The target is a bacterial UspA domain-containing protein.

Target sequence: MRKVLLPVDGSKHSFAAARYLIDFVQMHGPLDVHVVNIEPEPHKGQAYGLEPEAIEAQLAARAKMAMNSVRHALEAAGIAHHVHVRLGDTARSIVALASELGCDSIVMGTRGLGGIAGLALGSVTRKVLQMTSVPVICVQADNP

Starting minibinder sequence: MVKERVRYIKLPGYDVYVIKLSPEARNLPDEEFDRLLERFLAEAAKHPGKFVVRDDKLVERVD

Structure prediction before any mutation:
């Protein structure tokens, strides 16, 4: 693990993955860290009546809110990172960006073990696993 | 056992699963893919932190 992609969506699961990566860097030394937020493309109905600048401001605000806690944690830990925002299908965009950047791994949060109450890889994580040729590091904070 | 050392990336306070699938597995129809992945995760869950999934196989971690 030398160049890593960290997808972030504002959930506690993505934050747990970010926390793991911070702790990993602190124990094992620096990595080339790339943070990405994927936002859905605006639909005609969602953008109806808005100026292009207002639509871009909404997307930027959502991306900022999604990444806020992770970026603060990375900054507080003194970890240099690159920030990316993409529009489109979440899994496709994650895999495409990992390939574009030459990432050797993707770090993603998970909900637990077995079904809804246990290990449940989210639908995005399952699609990424099916699409990517690099290891996916699936992380859960301890939840006995 | 895996001859080359599989890098151990478990940290205190986290359950970690390293998963990389073969092209054959990735080309499965979605239902077959989900069943394959579910089977590997269920087996890995019996021994938390002991195995990783690599090239469609459970591989024992080396600490």
């Amino acid at each position: 693990m030398r160049k890593v992609l960290l997808p972030v969506d504002g959930s506690k699961h993505s934050f747990a993955a970010a926390r793991y990566l911070i702790d990993f860097v602190q124990m094992h030394g620096p990595l080339d860290v790339h943070v990405v937020n994927i936002e859905p493309e605006p639909h005609k109905g969602q953008a109806y009546g808005l100026e292009p600048e207002a639509i871009e401001a909404q997307l930027a605000a959502r991306a900022k809110m999604a990444m806020n806690s992770v970026r603060h944690a990375l900054e507080a830990a003194g970890i240099a990172h690159h920030v990316h925002v993409r529009l489109g299908d979440t899994a496709r965009s994650i895999v495409a960006l990992a390939s574009e950047l030459g990432c050797d791994s993707i770090v993603m949060g998970t909900r637990g073990l077995g079904g809804i109450a246990g290990l449940a890889l989210g639908s995005v994580t399952r699609k990424v696993l099916q699409m990517t040729s690099v290891p996916v590091i699936c992380v859960q904070a301890d939840n006995p | 056992m895996v001859k080359e050392r599989v890098r151990y990336i478990k940290l205190p306070g986290y359950d970690v699963y390293v998963i990389k699938l073969s092209p054959e597995a990735r080309n499965l129809p979605d239902e077959e893919f989900d069943r394959l992945l579910e089977r590997f995760l269920a087996e890995a869950a019996k021994h938390p932190g002991k195995f990783v999934v690599r090239d469609d196989k459970l591989v024992e971690r080396v600490d």

All structures and outcomes here are computational predictions, not measurements.

## Candidate 1

Q: Is a binder with Y to F at position 17, K to E at 20, L to R at 21 and L to V at 28 an upgrade?

A: No, a predicted downgrade, so the starting design remains the reference. Positions 17 and 20 keep their contacts. R21 trades packing against target L129 for a hydrogen bond to the target's Q130 backbone, while position 28 loses its bond to Q130. Either loss may matter, but neither is tested alone.

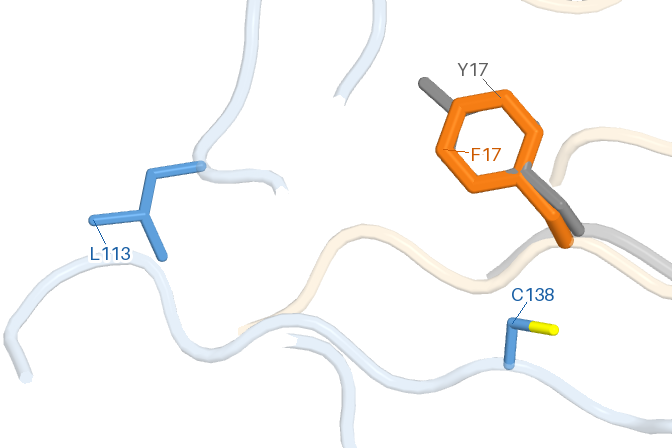
Y to F at position 17 near target L113 and C138, with the old side chain gray, the new one orange and target residues blue. The close-ups each come from a single predicted structure, whose polar contacts are dashed; a bond that most other predictions lack is treated as absent in the text.

## Candidate 2

Q: Hypothetically, would Y to Q at position 14 and V to I at 18 make binding worse or better?

A: Worse, by prediction. The binder's Y14 lies against target R19, Y20, V139 and A141 and hydrogen-bonds to D23, whereas glutamine keeps only the Y20 contact. Position 18 just grazes the target either way, so losing the broad ring is the likelier cause.

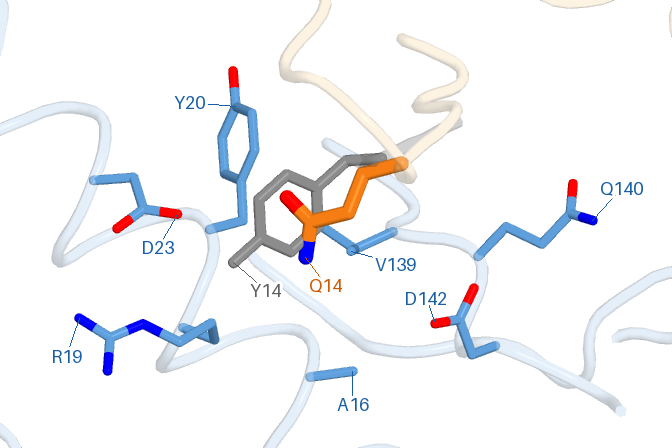
Y to Q at position 14, with target R19, Y20, D23 and V139.

## Candidate 3

Q: Are D to E at position 30 and E to D at 38, together, favourable or unfavourable for binding?

A: Favourable, as modelled, and this becomes the reference. Position 30 gives up its hydrogen bond to target Q130, but D38 forms a salt bridge with target R126, and the binder's R26 backbone gains a bond to Q130. The credit cannot be divided between the edits.

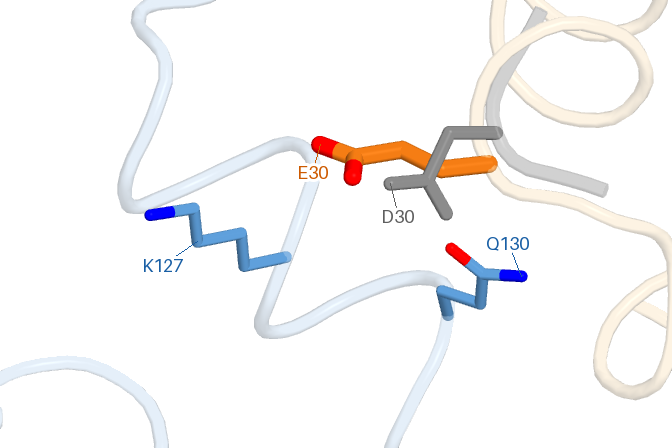
D to E at position 30, with target K127 and Q130.

## Candidate 4

Q: Is complex formation favoured or disfavoured by E to L at position 4, D to E at 15, L to P at 21 and D to N at 34?

A: Favoured, the prediction says, and all four edits carry forward. P21 rests against target L129, which leucine only brushes in the reference. N34 meets target R126 with a hydrogen bond instead of a salt bridge, E15 keeps the backbone bond to target Q140, and position 4 stays off the interface. Elsewhere, binder K10 gains a salt bridge with target D142. This or the closer packing may help.

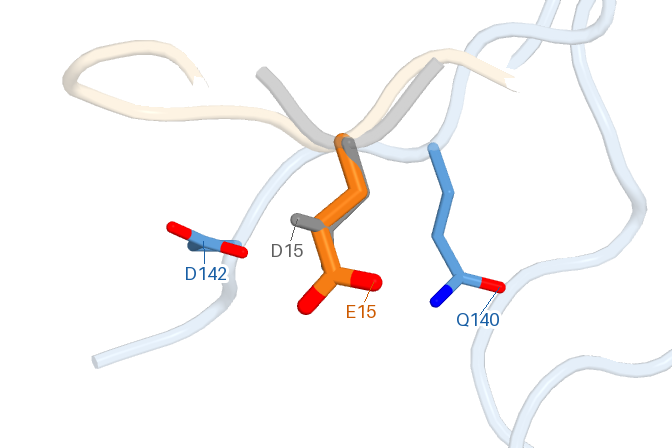
D to E at position 15, with target Q140 and D142.

## Candidate 5

Q: Is D to A at position 38 an upgrade?

A: No, more of a predicted sidegrade, and the reference stays. Alanine removes the salt bridge with target R126 at no apparent cost, which suggests that this bridge is dispensable here.

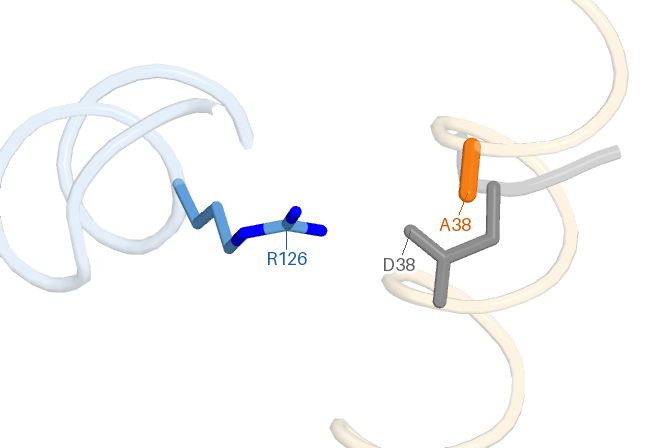
D to A at position 38, with target R126.

## Candidate 6

Q: Would Y to L at position 17 and L to Y at 37 make this binder worse or better?

A: Binding is expected to be worse. L17 preserves the contacts with target L119 and C138. Y37 reaches target L119 and R126 but leaves L129, as does the binder's P21. Perhaps the new contacts cannot make up for poorer coverage of that nonpolar side chain.

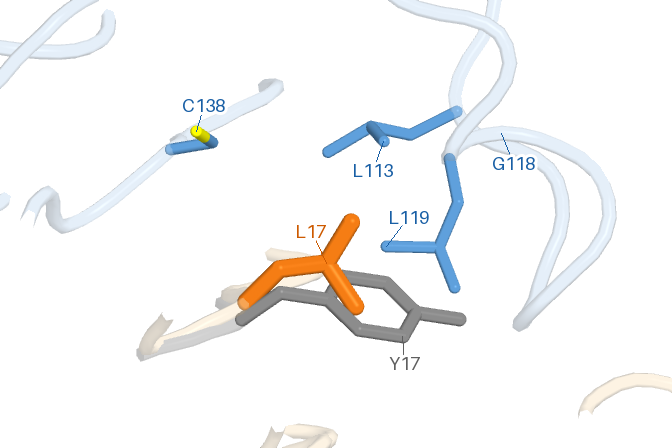
Y to L at position 17, with target L113, L119 and C138.

## Candidate 7

Q: Is D to T at position 38 favourable or unfavourable for binding?

A: Neither; it looks neutral in the prediction, and D38 stays. Threonine also loses the salt bridge with target R126, another sign that this position needs no negative charge.

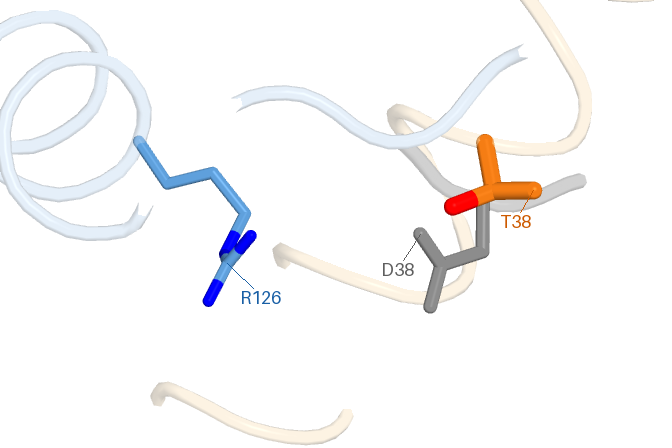
D to T at position 38, with target R126.

## Candidate 8

Q: Does R to Y at position 26 favour or disfavour complex formation?

A: Neither; predicted formation is about the same, so R26 stays. Arginine lies along target Q130, T132 and S133, while tyrosine touches M131 instead. New contacts from binder P21 to target T132, and from binder A25 to target Q130, may compensate.

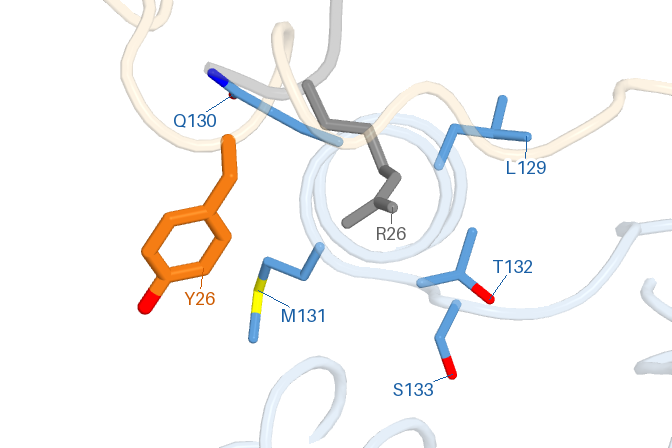
R to Y at position 26, with target Q130, M131, T132 and S133.

## Candidate 9

Q: Do V to I at position 16, I to N at 19, R to Y at 26 and F to Q at 33 add up to an upgrade?

A: No, a large predicted downgrade. The binder cannot be placed reliably on the target, so its new contacts are unknown. In the reference, I19 and F33 both cover target L129, and making them polar plausibly disrupts that hydrophobic cluster.

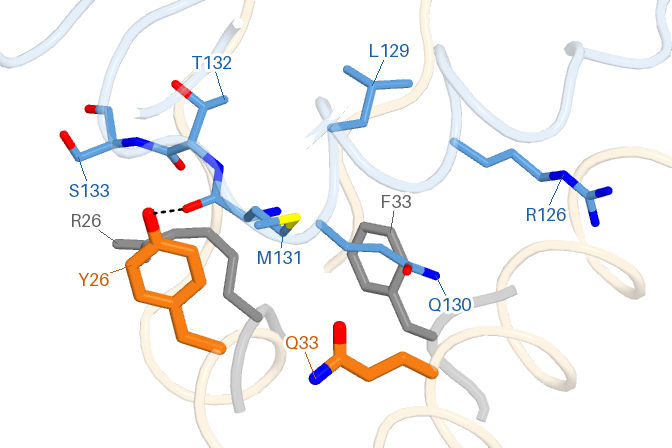
R to Y at position 26 and F to Q at 33, with target L129, Q130 and T132.

## Candidate 10

Q: Suppose we make E to I at position 15, L to F at 28, F to I at 33 and L to I at 41: is binding worse or better?

A: Far worse, as computed, and again no trustworthy arrangement emerges. The original residues contact target Q140, Q130, L129, L119 and L121. Every replacement is nonpolar, so shape may matter too, and isoleucine's branching may suit the helix at 33 and 41 less well. No single edit can be blamed.

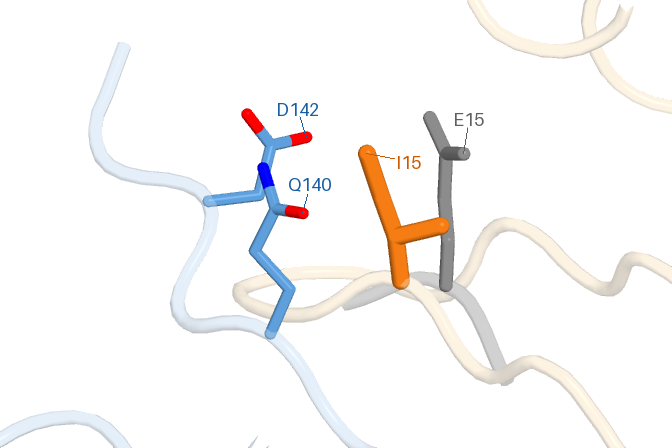
E to I at position 15, with target Q140 and D142.

## Candidate 11

Q: Would you call I to Q at position 19 favourable or unfavourable?

A: Strongly unfavourable for predicted binding. Glutamine still touches target L129 and keeps the backbone bond to V136, though binder P21 slips off L129. The likely problem is a polar amide in nonpolar surroundings: a contact can persist while its chemistry no longer fits.

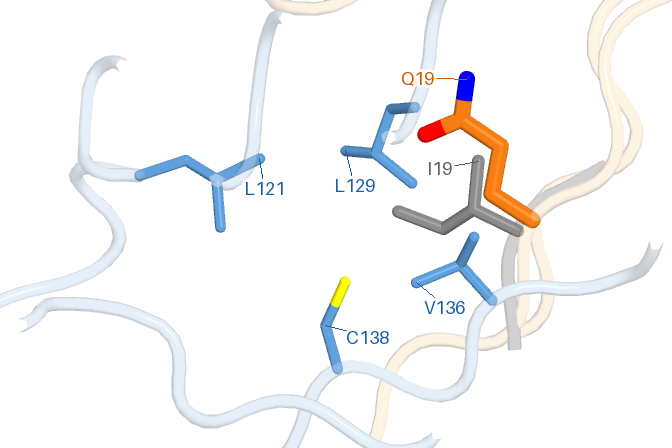
I to Q at position 19, with target L121, L129, V136 and C138.

## Candidate 12

Q: Is the complex favoured or disfavoured by L to K at position 11, Y to L at 14, Y to F at 17 and K to R at 20?

A: Favoured, by prediction, giving a new reference. L14 loses the hydrogen bond to target D23 but keeps Y20 and V139 and adds A16 and R19. The other edited positions retain their contacts, and binder V16 gains target V139. Set beside candidate 2, this suggests that nonpolar bulk matters more than hydrogen bonding at 14, although neither candidate isolates it.

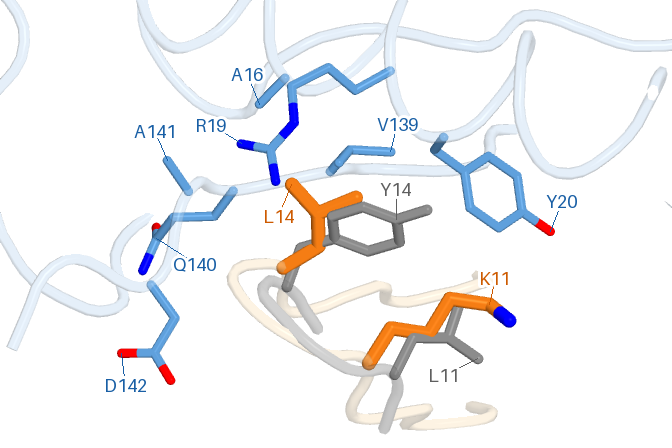
Y to L at position 14 and L to K at 11, with target A16, R19, Y20 and V139.

## Candidate 13

Q: Is S to T at position 22 an upgrade?

A: Yes, a predicted upgrade, and it becomes the reference. Neither residue makes a lasting contact with the target from this loop position, so the contacts do not explain the gain.

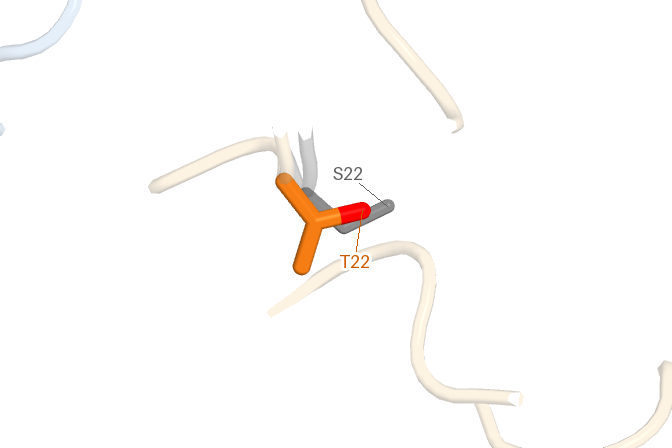
S to T at position 22, with no target residue near enough to draw.

## Candidate 14

Q: Would M to P at position 1, E to D at 15, V to I at 18 and R to H at 20 leave binding worse or better?

A: Far worse, as modelled. D15 keeps the backbone pairing with target Q140 but loses glutamate's additional hydrogen bond to it. I18 and H20 still touch target I137 and P135 respectively, position 1 stays clear, and binder P21 leaves target L129. These modest shifts do not readily explain so large a drop.

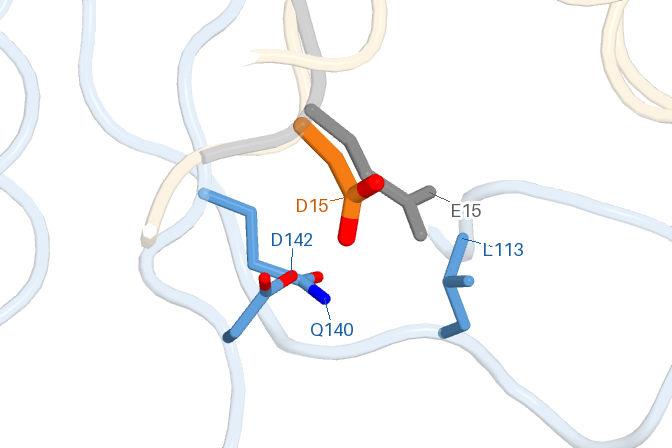
E to D at position 15, with target L113, Q140 and D142.

## Candidate 15

Q: Are G to N at position 13, F to Y at 17, I to F at 19 and R to I at 26 favourable or unfavourable?

A: Very unfavourable, the prediction says. Positions 13 and 17 hold their contacts. F19 adds target L121 and C138, but binder P21 shifts off target L129, and I26 loses nearly all of arginine's contacts with target Q130, T132 and S133. Crowding at 19, the losses at 26, or both may be responsible.

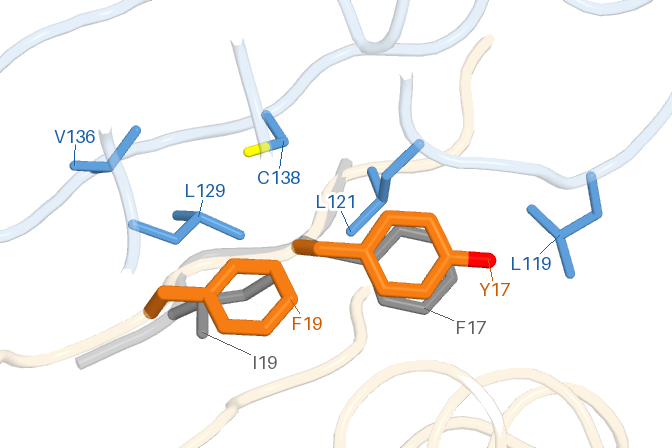
I to F at position 19 and F to Y at 17, with target L119, L121, L129 and C138.

## Candidate 16

Q: Is complex formation favoured or disfavoured by F to E at position 33 and A to M at 45?

A: Heavily disfavoured, as computed. M45 gains a contact with target L119, but E33 loses target L129 and scarcely reaches Q130. Putting a charge in place of a ring beside that hydrophobic patch is the probable cause.

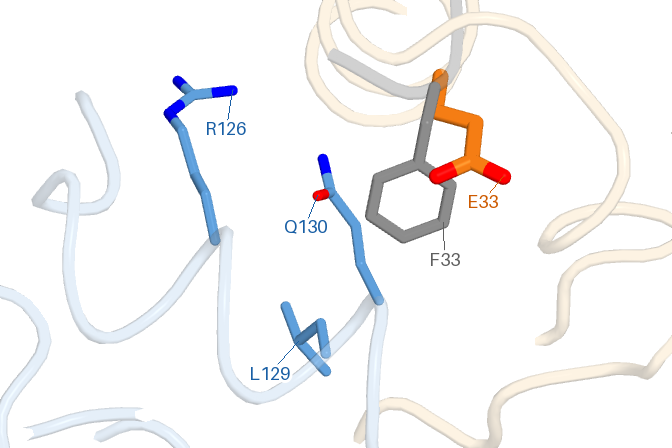
F to E at position 33, with target R126, L129 and Q130.

## What the target wants

The best design overall is candidate 13, which also carries the edits of candidates 3, 4 and 12. It is predicted to bind far better than the start.

Final sequence: MVKLRVRYIKKPGLEVFVIRPTPEARNLPEEEFNRLLDRFLAEAAKHPGKFVVRDDKLVERVD

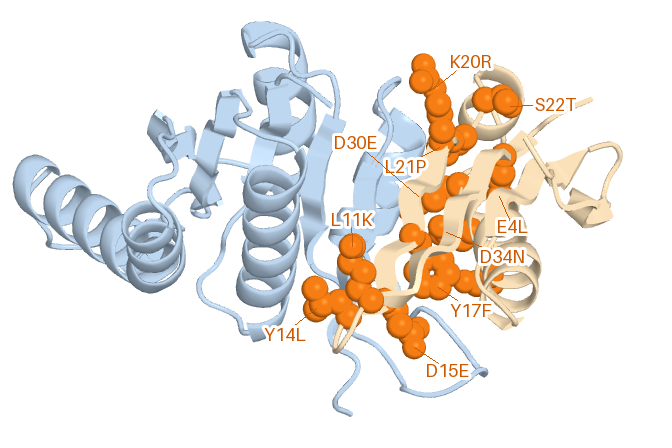
The final complex, with the target pale blue, the binder pale orange and side chains that differ from the start as orange spheres.

The predictions favour a binder strand whose backbone at positions 15, 17 and 19 pairs with target Q140, C138 and V136. Around target L129 they favour a nonpolar cluster of binder I19, P21, F33 and L37, with the most direct evidence for I19. Near target Y20 and V139, they appear to prefer hydrophobic side chains such as binder L14 and V16.

Polar contacts seem more negotiable: binder position 38 tolerates alanine or threonine, and 26 tolerates tyrosine. T22 is favoured for reasons the contacts leave open. The predictions argue against polar or charged residues at 19 and 33 and, more tentatively, against glutamine at 14 or aromatic rings at 19 and 37, even when those rings add contacts.